Mutating a minibinder against a bacterial WYL domain-containing protein

Our target was a bacterial WYL domain-containing protein, with this sequence: MVHLKVRFNRRAAFRVYDELNTNITEDEDGNLYTEIEIPNDYNLYNYVFFFGDLVEVLEPEEIRIKIKKMINKIAQKYIT

The starting binder was a 69-residue design: SVSLRELRRRAKAINAISEEFADLFLRFRAFLRARGREYRSLSADELEAVAQESPEGRELLREWARILQ

Backbone model:
């Protein structure tokens, strides 16, 4: 299990409020902050990528680094 | 005539993330909070009952249905 701190864009608010049972706080721009316990396996990355650019993992740094590497590999397929 | 339960199911199925739908959902939450209610504490049937009690709530449900057509 890994403990994620995440920020969601306000455009994801319906899905976040309808599906999560965690404590959620909002900032002035409507961004949603919460913390999720999730197995550190492929399902974590599937969950993150499901939201596209509407989610950012803020912590832990090791997960941020792995997401960055995955995104860079995907981006390389579209650079020509 | 489409229930809120079905509208929620449809919004999840298409992953509704447009700015228009986000604004609608936030307006719906504000409507509920003005009446002392919280979205996550009510069932779909309870949410619909609260909405149907007033013209504002009924208009929000019509907008929900329109956006998801």
């Amino acid at each position: 299990m890994v403990h994620l701190k995440v920020r969601f864009n306000r455009r994801a608010a319906f899905r976040v409020y309808d599906e999560l049972n965690t404590n959620i706080t909002e900032d002035e721009d409507g961004n949603l902050y919460t913390e999720i316990e999730i197995p550190n396996d492929y399902n974590l990355y599937n969950y993150v990528f499901f939201f596209g650019d509407l989610v950012e993992v803020l912590e832990p740094e090791e997960i941020r680094i792995k997401i960055k590497k995955m995104i860079n590999k995907i981006a390389q397929k579209y650079i020509t | 005539s489409v229930s809120l339960r079905e509208l929620r199911r449809r919004a999840k199925a298409i992953n509704a993330i447009s700015e228009e739908f986000a604004d609608l959902f936030l307006r719906f939450r504000a409507f509920l909070r003005a009446r002392g209610r919280e979205y996550r504490s009510l069932s779909a049937d309870e949410l619909e009952a609260v909405a149907q009690e007033s013209p504002e709530g009924r208009e929000l449900l019509r907008e929900w249905a329109r956006i998801l057509q």

All the structures and outcomes here came from computational prediction, and none from experiment.

The first mutant changed A to W at position 11 and K to E at position 12, both in the binder's first helix. It was expected to be a much weaker binder than the starting design, our baseline. A11 and K12 had both rested against target F14, and K12 had also formed a salt bridge with target D18. The mutant could not be placed reliably on the target. Tryptophan may have crowded F14, and glutamate may have repelled D18, but the two effects could not be separated.

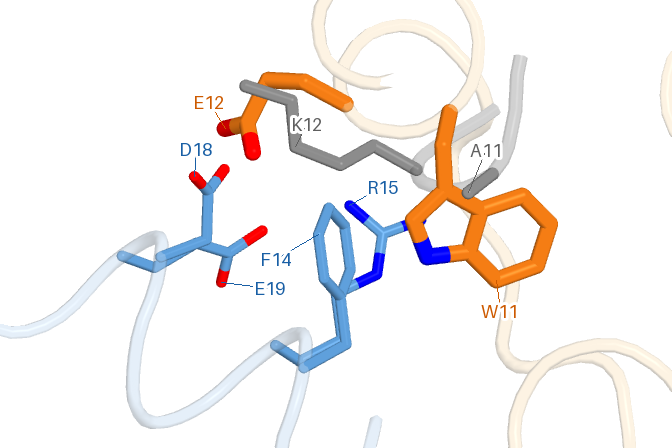
A11W and K12E beside target F14, R15, D18 and E19, with old side chains in gray, new ones in orange and target residues in blue. Dashes in these pictures mark polar contacts in a single prediction; the description keeps to bonds found in a majority of the models.

Next came E to R at position 19, in the second helix, and predicted binding was reduced. The glutamate had formed salt bridges with target R10 and R11. Arginine still touched R11, but now set one positive charge beside another. The binder also lost the salt bridge from its D23 to R10 and the backbone hydrogen bond from its I17 to R11, suggesting that repulsion had loosened this patch.

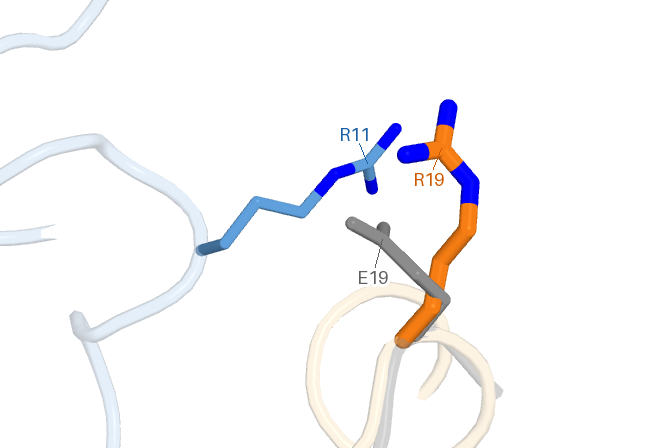
E19R near target R11, with the old binder laid onto the new pose.

Changing K to R at position 12 left predicted binding essentially unchanged. Like lysine, arginine touched target F14, kept a backbone hydrogen bond to target R15 and paired with D18. Either long, positive side chain seemed to serve, and the baseline stayed as it was.

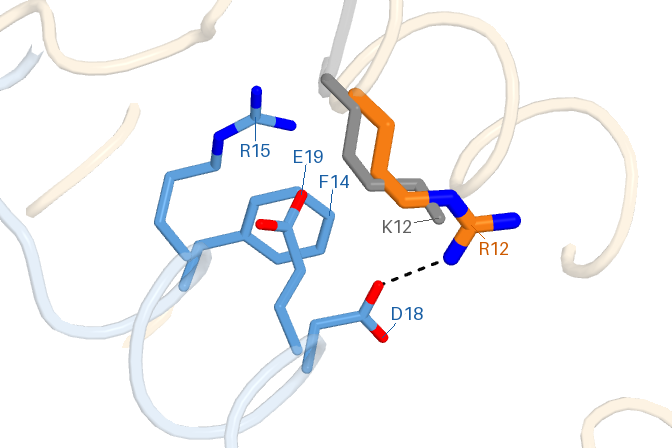
K12R with target F14, R15, D18 and E19.

Mutating F to K at position 25, in the second helix, was predicted to be severely damaging. The phenylalanine had lain against target A13, F14 and Y17, and the mutant had no dependable binding geometry. A flexible, charged chain was probably a poor substitute for a broad ring on this hydrophobic surface.

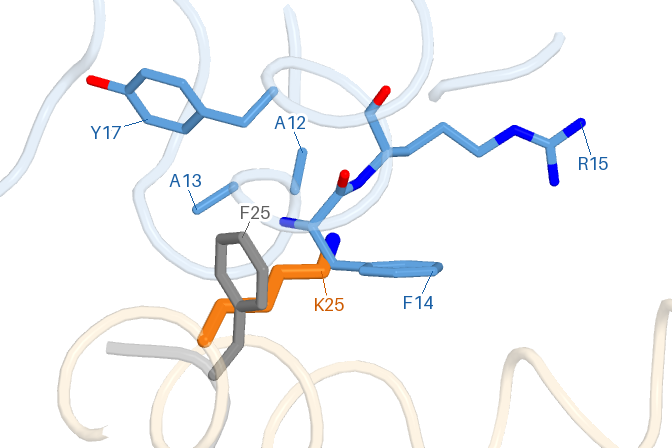
F25K laid onto the earlier design's pose, with target A12, A13, F14, R15 and Y17.

We then had Y to H at position 39, in a binder loop, which was expected to hurt greatly. Tyrosine had contacted target Y17 and D18 and hydrogen-bonded to D18. With histidine, the binder's placement became uncertain. The shorter side chain perhaps could not reach D18 while also covering Y17.

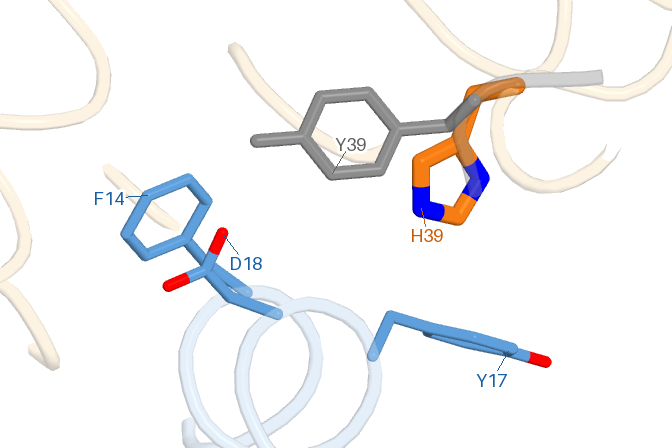
Y39H with target F14, Y17 and D18.

A double mutant, N to H at position 15 and Y to E at position 39, underperformed badly in silico. Binder N15, in the loop after the first helix, had touched target F50. No trustworthy complex emerged. Glutamate at 39 would remove the ring and bring negative charge toward D18, which might have been enough, so we learned little about position 15.

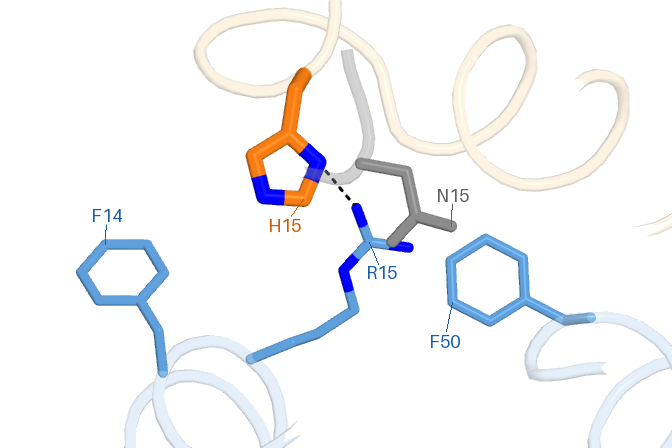
N15H with target F14, R15 and F50.

With R to K at position 40, another loop position, the mutant was expected to be a weaker binder. Arginine had leaned on target Y17 and I24 and hydrogen-bonded to the backbone of target L20 and T22. Lysine kept all of this except the bond to T22, plausibly because its single amino group cannot span as much as arginine's forked tip.

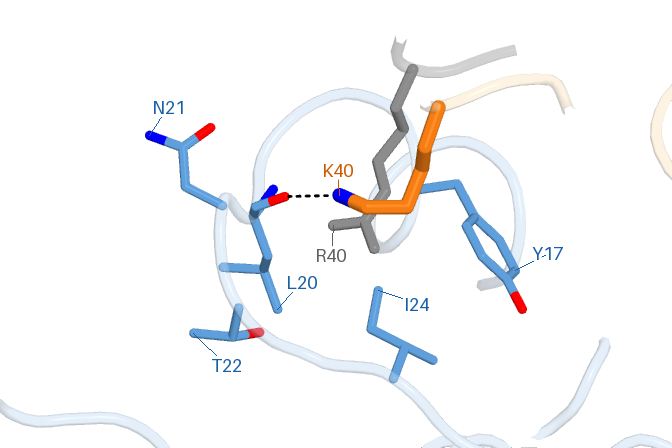
R40K with target Y17, L20, N21, T22 and I24.

Predicted binding was sharply reduced by A to Y at position 22 together with F to V at position 25. In the second helix, A22 had sat against target R11, with F25 on the hydrophobic patch nearby. The mutant gave no credible docked structure. Tyrosine may have been too large, valine too small, or both.

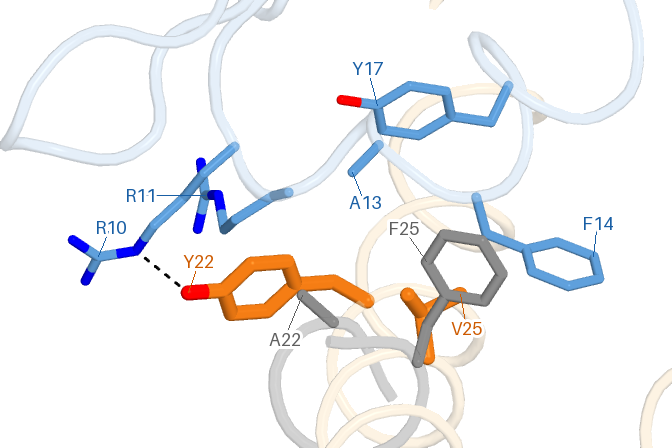
A22Y and F25V with target R10, R11, A13, F14 and Y17.

Back in the first helix, R to N at position 8 was predicted to be highly damaging. Arginine had lain along target F14 and formed a salt bridge with D18. Asparagine is short and neutral, so it presumably could do neither job, and the binding mode was left unresolved.

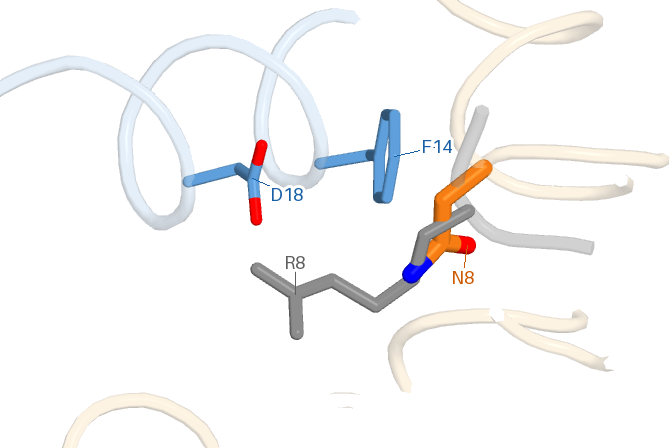
R8N with target F14 and D18.

The mutation L to A at position 24 outperformed the baseline in silico. Neither residue, at this site in the second helix, made a lasting contact with the target, although binder L26 now reached target A13. A subtle shift of the helix was possible, but the contacts did not really explain the gain. This mutant became the baseline.

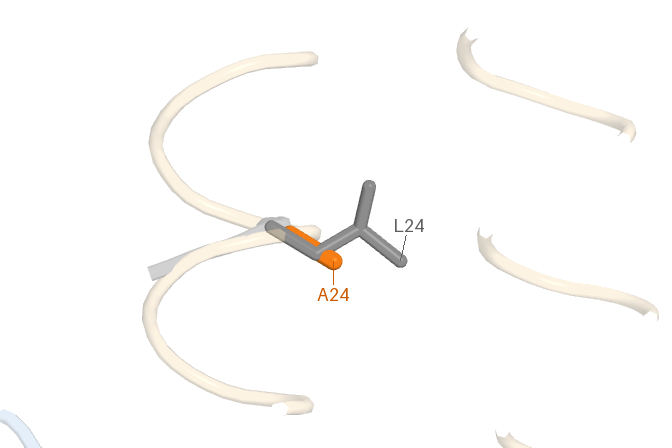
L24A, with no target residue close enough to be drawn.

On that background, I to T at position 17 was expected to help. In the loop between the first two helices, threonine kept isoleucine's backbone hydrogen bond to target R11 and its contact with target L54. Meanwhile, binder K12 settled against target R15 and D18. The smaller, more polar residue may have let the neighboring helix seat more closely. We carried T17 forward.

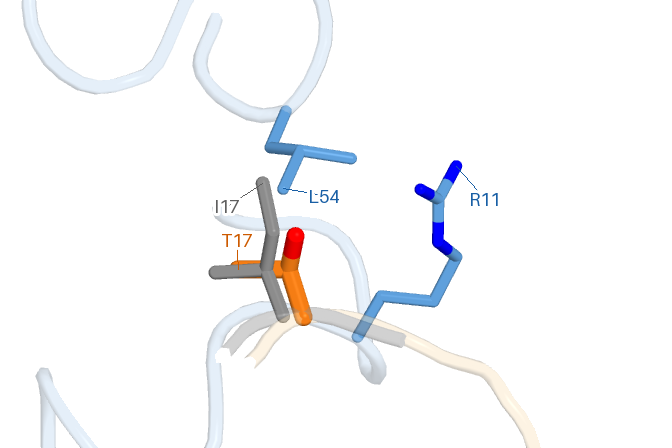
I17T with target R11 and L54.

The next mutant combined L to F at position 26 with R to K at position 40, and predicted binding was improved. From the second helix, leucine had touched only target A13, whereas phenylalanine also reached target R10. Binder A22 gained contact with R10 too, while binder R29 stopped packing against target Y17. Lysine at 40 again lacked the bond to T22. Since that mutation alone had been unfavorable earlier, the larger ring at 26 was the likelier source of the gain, though it was never tested alone. Both mutations entered the baseline.

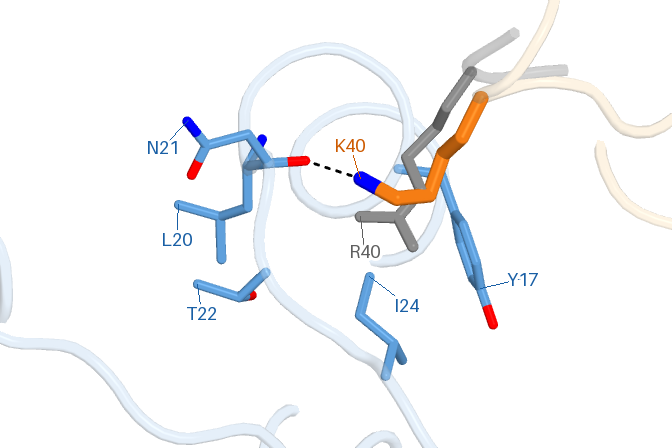
R40K with target Y17, L20, N21, T22 and I24.

Changing K to Y at position 12 gave what was expected to be a weaker binder. In this baseline, the lysine touched target F14, R15, D18 and E19, with salt bridges to the two acids. Tyrosine kept the backbone bond to R15 and made hydrogen bonds to R15 and target E19, but lost F14 and the salt bridges. Neutral hydrogen bonds apparently could not replace the charge.

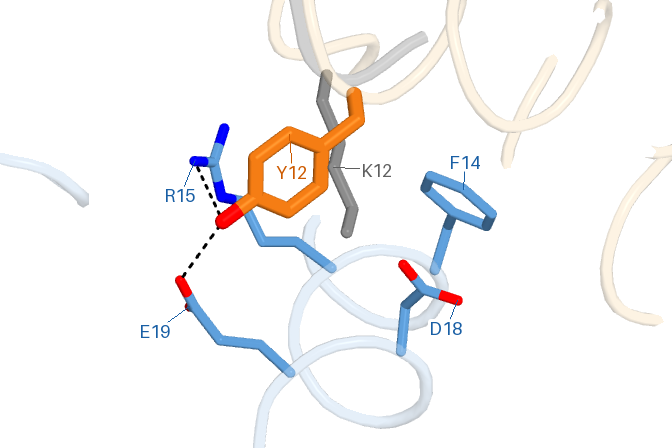
K12Y with target F14, R15, D18 and E19.

The related mutation, K to F at position 12, was expected to hurt a great deal. Phenylalanine touched target R15 and E19 and kept the backbone bond, but offered the acids neither a charge nor a hydroxyl. That may be why it fared worse than tyrosine. Binder Y39 also lost its packing against D18.

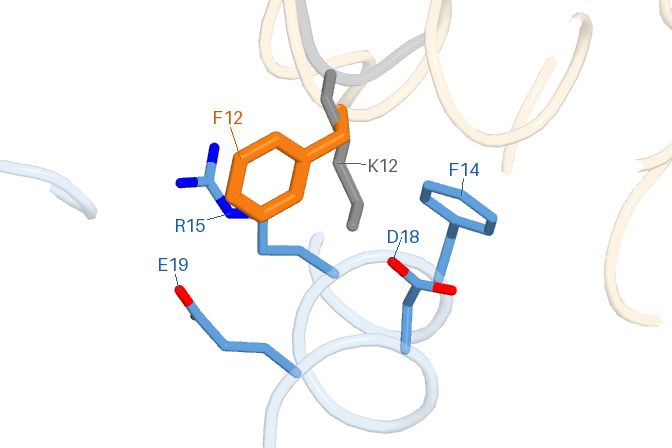
K12F with target F14, R15, D18 and E19.

For A to G at position 11, predicted binding was greatly reduced. Alanine's methyl group had fitted against target F14, which glycine hardly grazed. Next door, binder K12 lost its packing against R15 and D18 and its salt bridge to target E19. Glycine probably left a gap and may also have made the helix less stable.

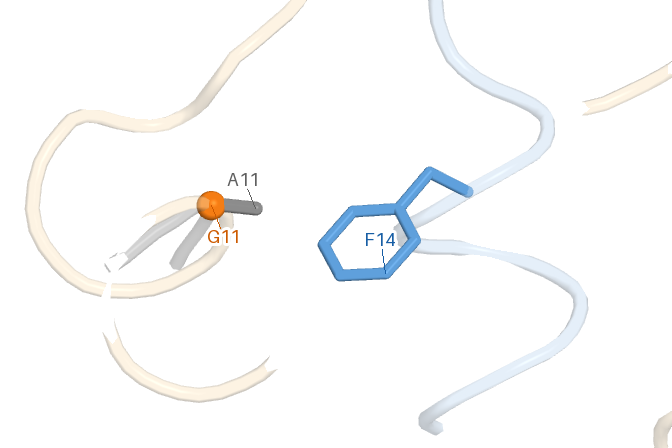
A11G with target F14.

The mutation R to K at position 8 was predicted to be tolerated, with little change overall. Lysine preserved the contact with target F14 and the salt bridge to D18, although binder N15 slipped away from target F50. Set beside the asparagine mutant, this suggested that length and positive charge were what mattered. The baseline kept its arginine.

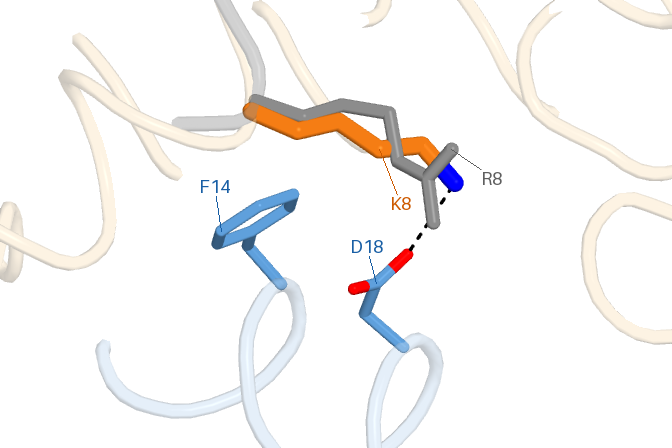
R8K with target F14 and D18.

The best design therefore carried T17, A24, F26 and K40. It was expected to be a much stronger binder than the starting design, and its interface was modelled with confidence. Its sequence was: SVSLRELRRRAKAINATSEEFADAFFRFRAFLRARGREYKSLSADELEAVAQESPEGRELLREWARILQ

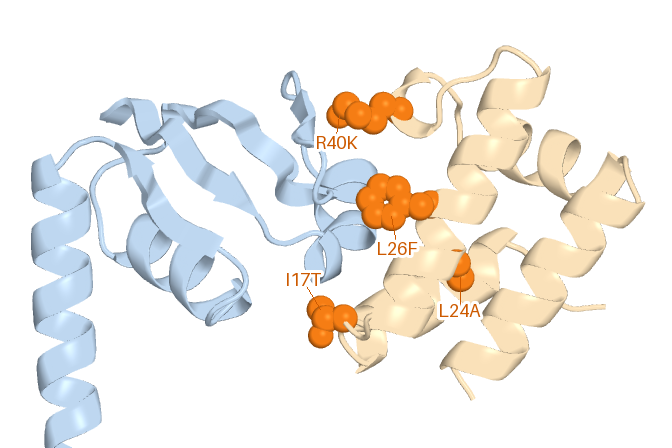
The final complex, with the target in pale blue, the binder in pale orange and side chains that differ from the start as orange spheres.

So what did this target want? The predictions favored hydrophobic cover for target A13, F14 and Y17, supplied by binder A11, F25 and Y39, along with F21 and W64, which were never varied. Alanine suited position 11, phenylalanine suited 25, and tyrosine at 39 added a hydrogen bond to target D18. Around this core they favored complementary charges: arginine or lysine at binder positions 8 and 12, facing the target's D18 and E19, and glutamate at binder position 19, facing its R10 and R11. Threonine at 17, alanine at 24 and probably phenylalanine at 26 were useful refinements, while at 40 arginine was preferred in the only direct comparison.

The predictions argued against removing the positive charge at 8 or 12, reversing the charge at 19, putting glycine at 11, or giving up the phenylalanine at 25 or the tyrosine at 39.